# Side-chain replacements in a minibinder against a DUF503 protein

The target is a DUF503 domain-containing protein from the Terrabacteria group, possibly a single domain of it, and the binder is a 71-residue minibinder.

Target sequence: MVETTVRAIVGLLSVDLFISDALTLKDRRRVVKSLLDRLANRHNVAVADLGPDRANQATLAVTTVANEESHVHRVLDAALRLIKSEPRAVCESSSIEII

Starting binder sequence: SDDDDNNDAKELALAAASLILAQLSGDVSDDNFTIDVDGDYVTVTKGDLVAIIPVSMAEVLAEAIKEALSQ

Modelled complex:
Amino acid sequence: MVETTVRAIVGLLSVDLFISDALTLKDRRRVVKSLLDRLANRHNVAVADLGPDRANQATLAVTTVANEESHVHRVLDAALRLIKSEPRAVCESSSIEII
Amino acid sequence: SDDDDNNDAKELALAAASLILAQLSGDVSDDNFTIDVDGDYVTVTKGDLVAIIPVSMAEVLAEAIKEALSQ
């Protein structure tokens, strides 16, 4: 049962952001799109902007899949650090869970 | 073949994005999804909800989520 012993492990990082300098939805989209693009380009992750459709708020989901739980955590931790490095947004809450 | 494979990848990416969005939002209504593929990435949009999924990851991620949900 060689190949059946390899299991895909999925991790989910959830982040709630406050985008303090966004005056319009266009300002919000600029910040969020920049974050999603950087996350997807720099890390092996799938990313989502979950809304809401308001200028100062964003909920992001970041997922990855790997064959080791430690690798999943390493990728999601790096993704979280990238998000926290964004000066136009404040991370109000975050959580990582294995699905 | 390539067109069919590309459509399959879009469906798998949509399934993965839908599961992620549903788990986080708690309220997934209908299938008003827009799918756009720009080479290396699939972008899925439903109203205010947007997901970007690497094409290389879409199949593995979708299968892993389906497996987890079938347990």
């Amino acid at each position: 049962m060689v190949e059946t012993t390899v299991r895909a492990i999925v991790g989910l990082l959830s982040v709630d952001l406050f985008i303090s300098d966004a005056l319009t939805l266009k300002d919000r989209r600029r910040v969020v799109k920049s974050l999603l693009d950087r996350l997807a380009n720099r890390h092996n992750v799938a990313v989502a902007d979950l809304g809401p459709d308001r200028a100062n708020q964003a909920t992001l989901a970041v997922t990855t899949v790997a064959n080791e739980e430690s690798h999943v955590h390493r990728v999601l931790d790096a993704a979280l650090r990238l998000i926290k490095s964004e000066p136009r947004a404040v991370c109000e809450s975050s959580s990582i869970e294995i699905i | 073949s390539d067109d069919d494979d590309n459509n399959d990848a879009k469906e798998l990416a949509l399934a993965a994005a839908s599961l992620i969005l549903a788990q986080l939002s708690g309220d997934v209504s209908d299938d008003n999804f827009t799918i756009d593929v720009d080479g290396d990435y699939v972008t899925v949009t439903k109203g205010d909800l947007v997901a970007i999924i690497p094409v290389s990851m879409a199949e593995v991620l979708a299968e892993a989520i389906k497996e987890a949900l079938s347990q």

The site combines a strand edge with the face of a sheet. In the starting design, the binder's third strand runs along the target's Val47 and Asp49, joined to them by backbone hydrogen bonds. The target's Leu36 and Ala40 lie in a neighbouring helix, while the binder's second helix covers the target's Asn44, Val45, Val65 and Val10.

All structures and binding changes here are computational predictions, not experimental observations. Each trial starts from the best design so far, called the parent sequence, and is compared with it.

## Trial 1: I52L

I52L, in the binder's third strand, leaves computed binding about level. Ile52 rests against the target's Leu36 and Val47 and shares a backbone hydrogen bond with Val47. Leucine preserves all of this and also reaches the target's Ala40. The two side chains are isomers, and this nonpolar patch seems to accept either shape. The parent sequence keeps isoleucine.

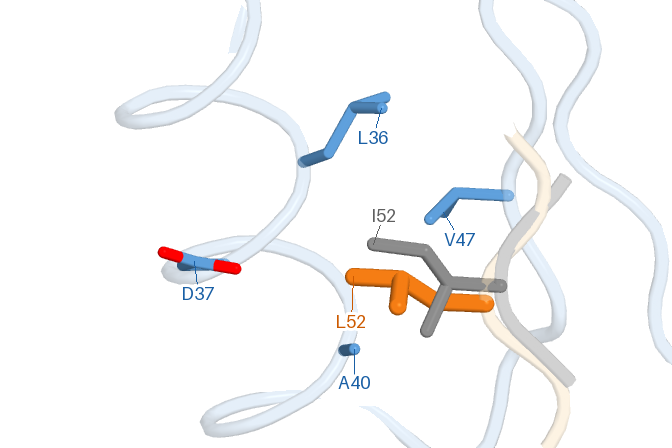
I52L beside the target's Leu36, Asp37, Ala40 and Val47, with the old side chain gray, the new one orange and target residues blue. Only one of the repeated predictions is pictured each time, with dashes for its possible hydrogen bonds; a bond that most other predictions lack is treated as absent in the text.

## Trial 2: Y41E

With Y41E, in the binder's second strand, computed binding goes down. Tyr41 lies against the target's Ala40 and hydrogen-bonds to its backbone. Glutamate cannot be placed with confidence, so its contacts are unknown. It probably makes a poor substitute because it has neither a broad ring nor a hydroxyl to donate a hydrogen bond. Tyr41 stays.

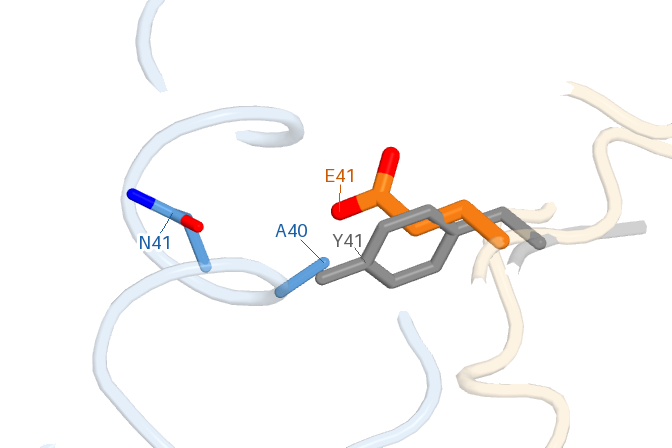
Y41E with the target's Ala40 and Asn41.

## Trial 3: I65L

Computed binding goes up with I65L, in the binder's second helix. Ile65 has no consistent contact with the target, whereas Leu65 meets the target's Val10. Leucine branches farther from the backbone, which may help it reach this nonpolar neighbour, and it generally suits helices better. I65L enters the parent sequence.

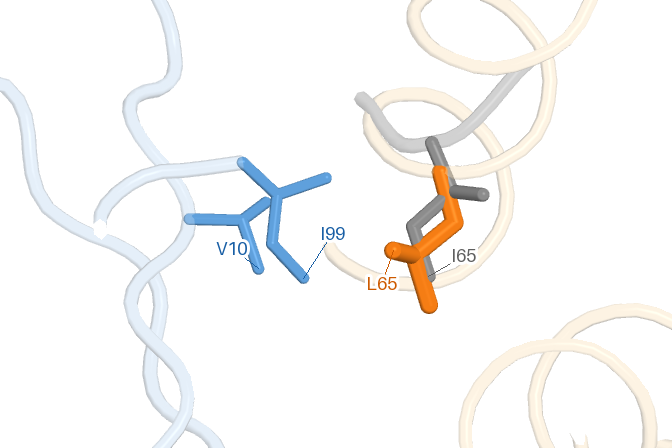
I65L with the target's Val10 and Ile99.

## Trial 4: A13L/K46R/I52L

Together, A13L/K46R/I52L raise computed binding. In the binder's first helix, Ala13 makes no lasting target contact, but Leu13 reaches the target's Ala48 and Thr63. Position 46, in the second strand, has no regular partner on the target as either lysine or arginine. Leu52 keeps the same contacts as Ile52.

The binder's Asn6 and Lys10 also gain contact with the target's Leu12, and the binder's Ala9 with the target's Leu50. The first helix thus appears to settle onto the sheet, although this trial alone cannot credit any single replacement. All three are carried forward.

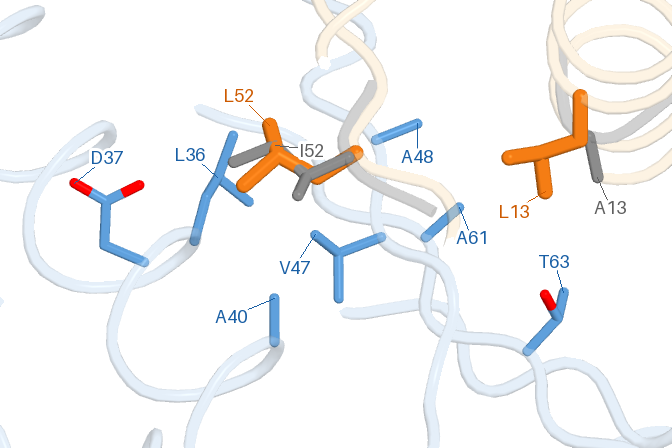
A13L and I52L with the target's Leu36, Asp37, Ala40, Val47, Ala48, Ala61 and Thr63.

## Trial 5: L49R

L49R, in the binder's third strand, sends computed binding up. Leu49 simply leans on the target's Leu50. Arginine keeps that contact, hydrogen-bonds to the Leu50 backbone and forms a salt bridge with the target's Asp53, though the binder's Ala51 loses touch with the target's Ala48.

Arginine's hydrocarbon stem can do some of leucine's work while its charged tip serves polar partners. Positive charge may be especially welcome here because the binder's Asp48 lies close to the target's similarly charged Asp53. Arg49 joins the parent sequence.

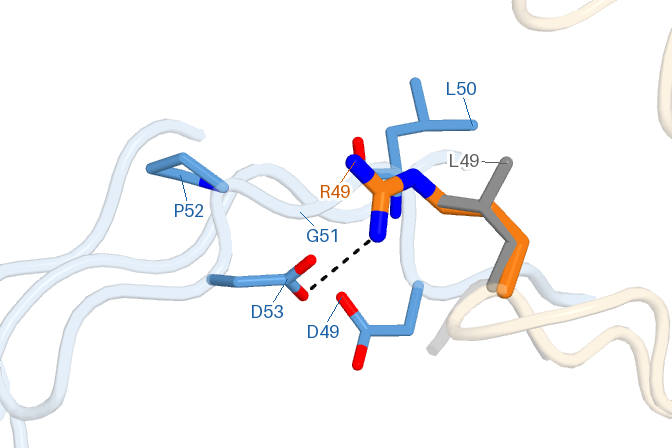
L49R with the target's Asp49, Leu50, Gly51, Pro52 and Asp53.

## Trial 6: P54M

Replacing the binder's Pro54 through P54M lowers computed binding. The proline, in the third strand, sits against the target's Val45 and Ala46. Methionine gives up those contacts and only grazes the target's Ala40 and Asn44, while the binder's Met57 picks up Ala46. A compact ring that restrains the backbone probably fits this spot better than a long, flexible chain. Proline is retained.

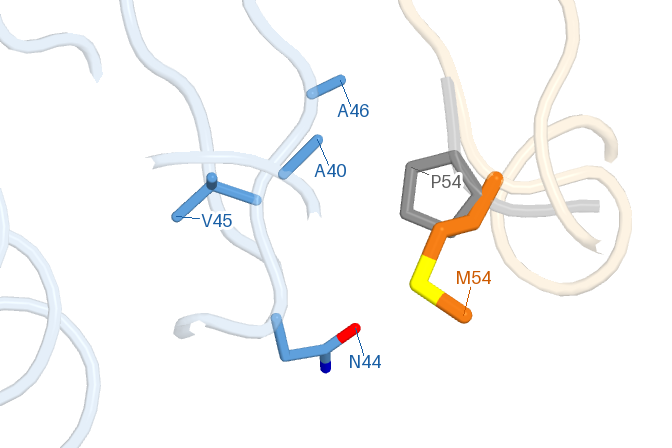
P54M with the target's Ala40, Asn44, Val45 and Ala46.

## Trial 7: K10R

Computed binding falls sharply with K10R, in the binder's first helix. Lys10 lies across the target's Leu12 and Ile99 and forms a salt bridge with its Glu97. Arginine keeps the bridge and the Ile99 contact but leaves Leu12, and some contacts appear elsewhere.

Lysine's slimmer chain may fit better over Leu12, but the contacts do not explain so large a drop. Conserving charge is evidently not enough, and lysine remains.

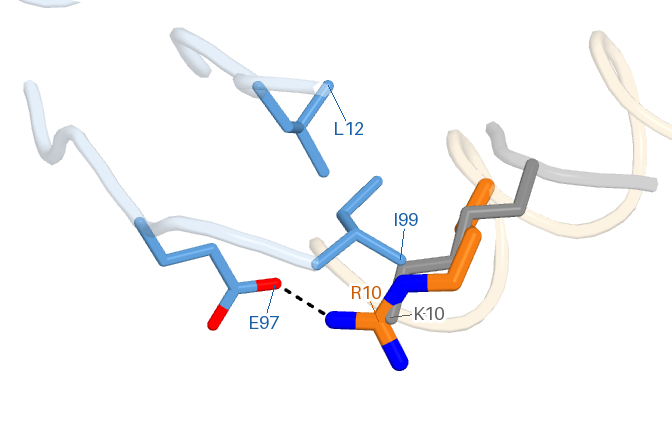
K10R with the target's Leu12, Glu97 and Ile99.

## Trial 8: A9G

A9G, also in the first helix, brings computed binding down steeply. The methyl group of the binder's Ala9 touches the target's Leu12 and Leu50, whereas glycine merely brushes Leu50 and Ala61. Among other shifts, the binder's Leu52 loses the target's Ala40. Glycine removes nonpolar surface and tends to loosen helices, and either effect could contribute. The parent sequence is unchanged.

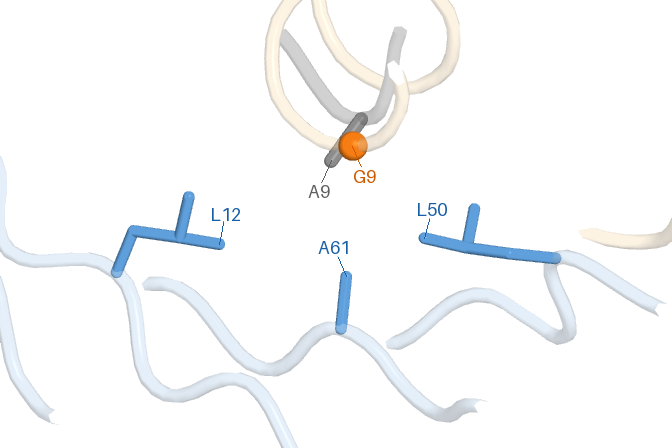
A9G with the target's Leu12, Leu50 and Ala61.

## Trial 9: L13A

Restoring the binder's original alanine with L13A makes computed binding go far down. Leu13's contacts with the target's Ala48 and Thr63 disappear. The binder's Asn6 also loses the target's Leu12 and a hydrogen bond to Glu97, and the binder's Lys10 loses the target's Ile99. A new salt bridge between the binder's Asp48 and the target's Arg29 does not compensate.

This reversal isolates one replacement from trial 4 and shows that Leu13 matters in the model, probably by seating the first helix on the sheet. Leucine is kept.

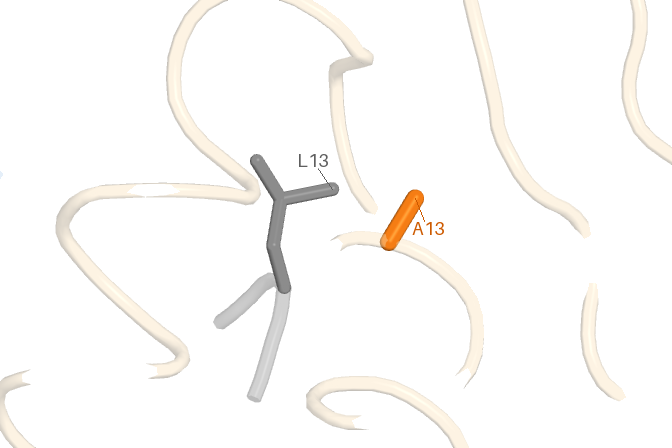
L13A, with the old binder laid onto the new pose and no target residue near enough to be drawn.

## Trial 10: L52V

L52V makes little difference to computed binding. In the binder's third strand, valine loses leucine's contact with the target's Asp37 but retains Leu36, Ala40 and Val47, including the backbone hydrogen bond. Along with trial 1, this suggests that the position tolerates branched aliphatic side chains of somewhat different sizes. The parent sequence continues with Leu52.

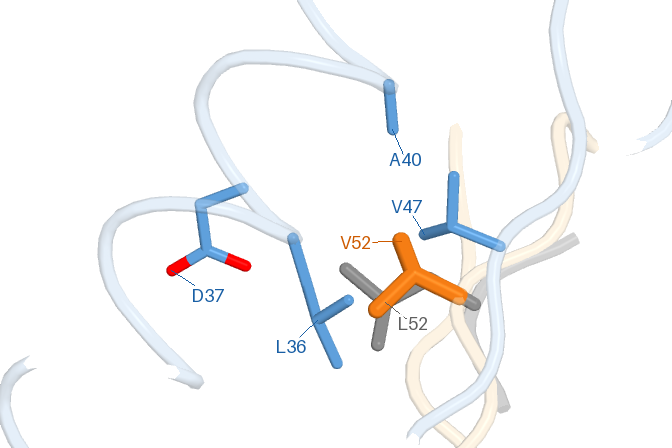
L52V with the target's Leu36, Asp37, Ala40 and Val47.

## Trial 11: L13Y

A large fall in computed binding follows L13Y in the binder's first helix. Where leucine touches the target's Ala48 and Thr63, tyrosine also reaches Ala46, Val47 and Ala61 and makes hydrogen bonds to the target's backbone. The binder's Leu52 meanwhile loses the target's Ala40.

A longer set of contacts need not mean a better fit. The ring may crowd the space and bury its hydroxyl at a cost. With alanine apparently too small and tyrosine too bulky or polar, Leu13 stays.

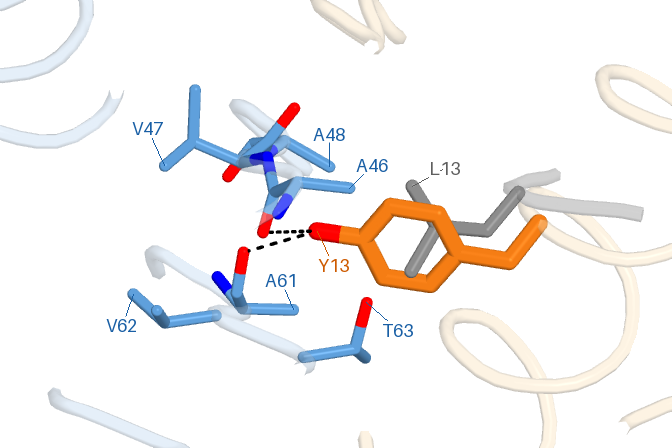
L13Y with the target's Ala46, Val47, Ala48, Ala61, Val62 and Thr63.

## Trial 12: I53F

I53F, in the binder's third strand, greatly reduces computed binding. Both side chains touch the target's Ala46, so the visible differences lie elsewhere. The binder's Leu13, Met57 and Val60 lose the target's Ala48, Val45 and Val65, respectively, while its Leu61, Ala64 and Leu65 find new partners. The larger ring plausibly displaces the helices from their resting places. The replacement is dropped.

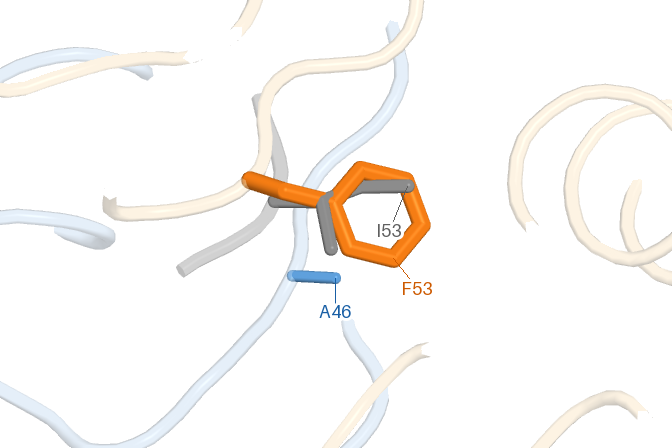
I53F with the target's Ala46.

## Trial 13: K10A

Under K10A, computed binding goes down. Shortening this side chain in the binder's first helix removes the salt bridge to the target's Glu97 and the contact with its Leu12, leaving only a faint touch on Ile99. Both replacements tried here lose Leu12, which suggests that lysine's stem is useful. The contacts do not reveal why arginine fares worse than alanine. Lys10 is retained.

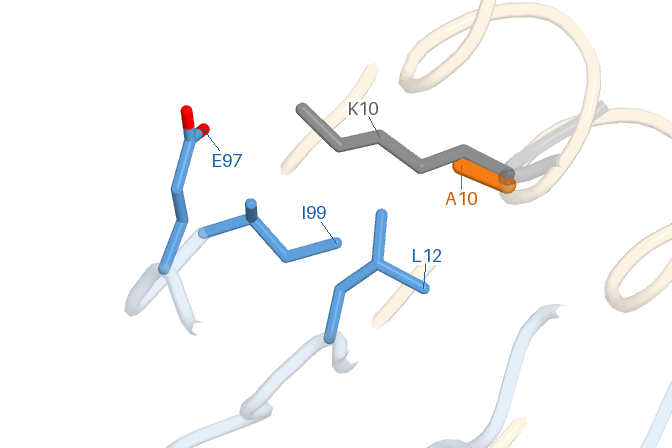
K10A with the target's Leu12, Glu97 and Ile99.

## Trial 14: A68K

A68K, near the end of the binder's second helix, decreases computed binding. Ala68 hardly meets the target's final residue, Ile99, whereas lysine lies against it and hydrogen-bonds to its backbone. These contacts do not account for the decline, though an exposed bond to a chain end may not repay the cost of ordering a flexible side chain. Alanine stays in place.

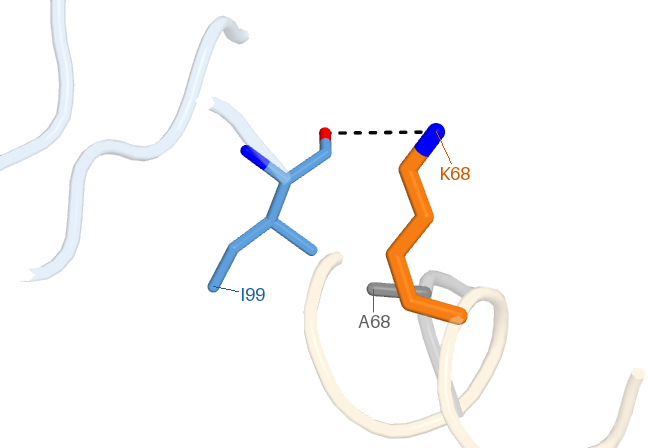
A68K with the target's Ile99.

## Trial 15: L12F

Computed binding rises with L12F, in the binder's first helix. The binder's Leu12 only skims the target's Ala48, Asp49 and Leu50, while phenylalanine makes firm contact with Ala48 and Leu50. The ring likely fills space that leucine leaves open, even though the binder's Leu13 loses the target's Thr63. Phe12 becomes part of the parent sequence.

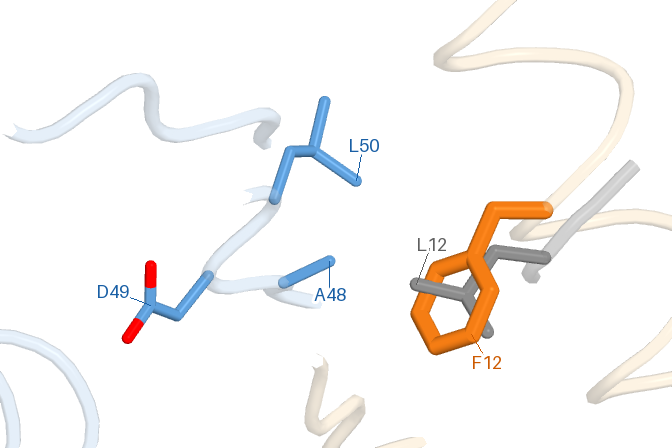
L12F with the target's Ala48, Asp49 and Leu50.

## Trial 16: L61Y

With L61Y, in the binder's second helix, computed binding drops a long way. Leu61 rests on the target's Thr63. Tyrosine extends to Ala46, Thr64 and Val65 as well and hydrogen-bonds to the backbone of Ala46 and Thr63, but the binder's Met57 loses the target's Val45 and Val65. As at position 13, a bulky ring with a polar tip seems to disturb the surrounding fit. Leu61 is kept.

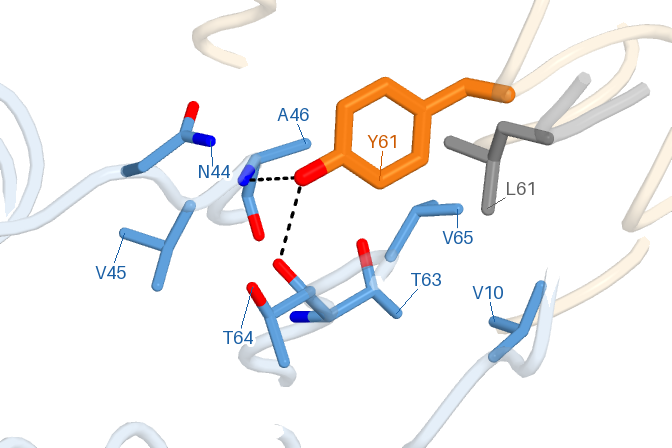
L61Y with the target's Val10, Asn44, Val45, Ala46, Thr63, Thr64 and Val65.

## The final design

The best design overall is the one from trial 15, carrying L12F/A13L/K46R/L49R/I52L/I65L. Its computed binding is far above that of the start, and its interface is predicted with confidence.

Final binder sequence: SDDDDNNDAKEFLLAAASLILAQLSGDVSDDNFTIDVDGDYVTVTRGDRVALIPVSMAEVLAEALKEALSQ

Some earlier contacts are absent from the final model, including those of the binder's Leu13 and Leu65 and the salt bridge from its Arg49, so explanations resting on them remain tentative.

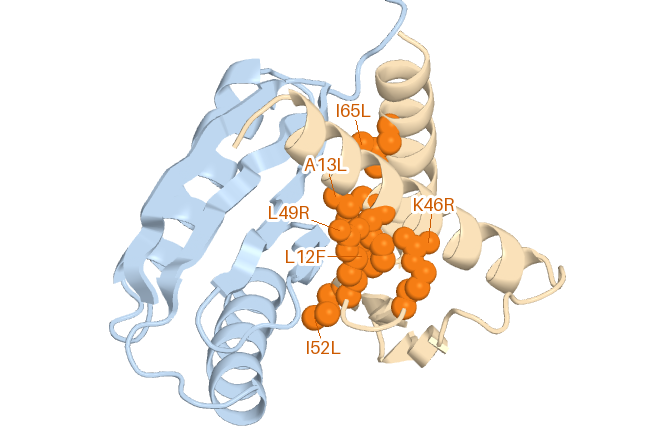
The final complex, with the target pale blue, the binder pale orange and side chains that differ from the start as orange spheres.

## What this target wants from a binder

The predictions favor a binder whose positions 50 and 52 pair with the backbone of the target's Asp49 and Val47. Along that binder strand, they favor arginine at 49, any of isoleucine, leucine or valine at 52, isoleucine at 53 and proline at 54, with Tyr41 next door meeting the target's Ala40.

In the binder's first helix, the preferred side chains are a small alanine at 9, lysine at 10 for the target's Leu12 and Glu97, phenylalanine at 12 over the target's Ala48 and Leu50, and a medium-sized leucine at 13. In the second helix, Met57, Val60 and Leu61 supply nonpolar cover for the sheet, and leucine is favored at 65.

The predictions disfavor trimming positions 9, 10 or 13, and placing arginine at 10, glutamate at 41, methionine at 54 or lysine at 68. An aromatic ring appears helpful at 12, where contact was loose, but tyrosine at 13 or 61 and phenylalanine at 53 are best avoided, even when they bring new contacts.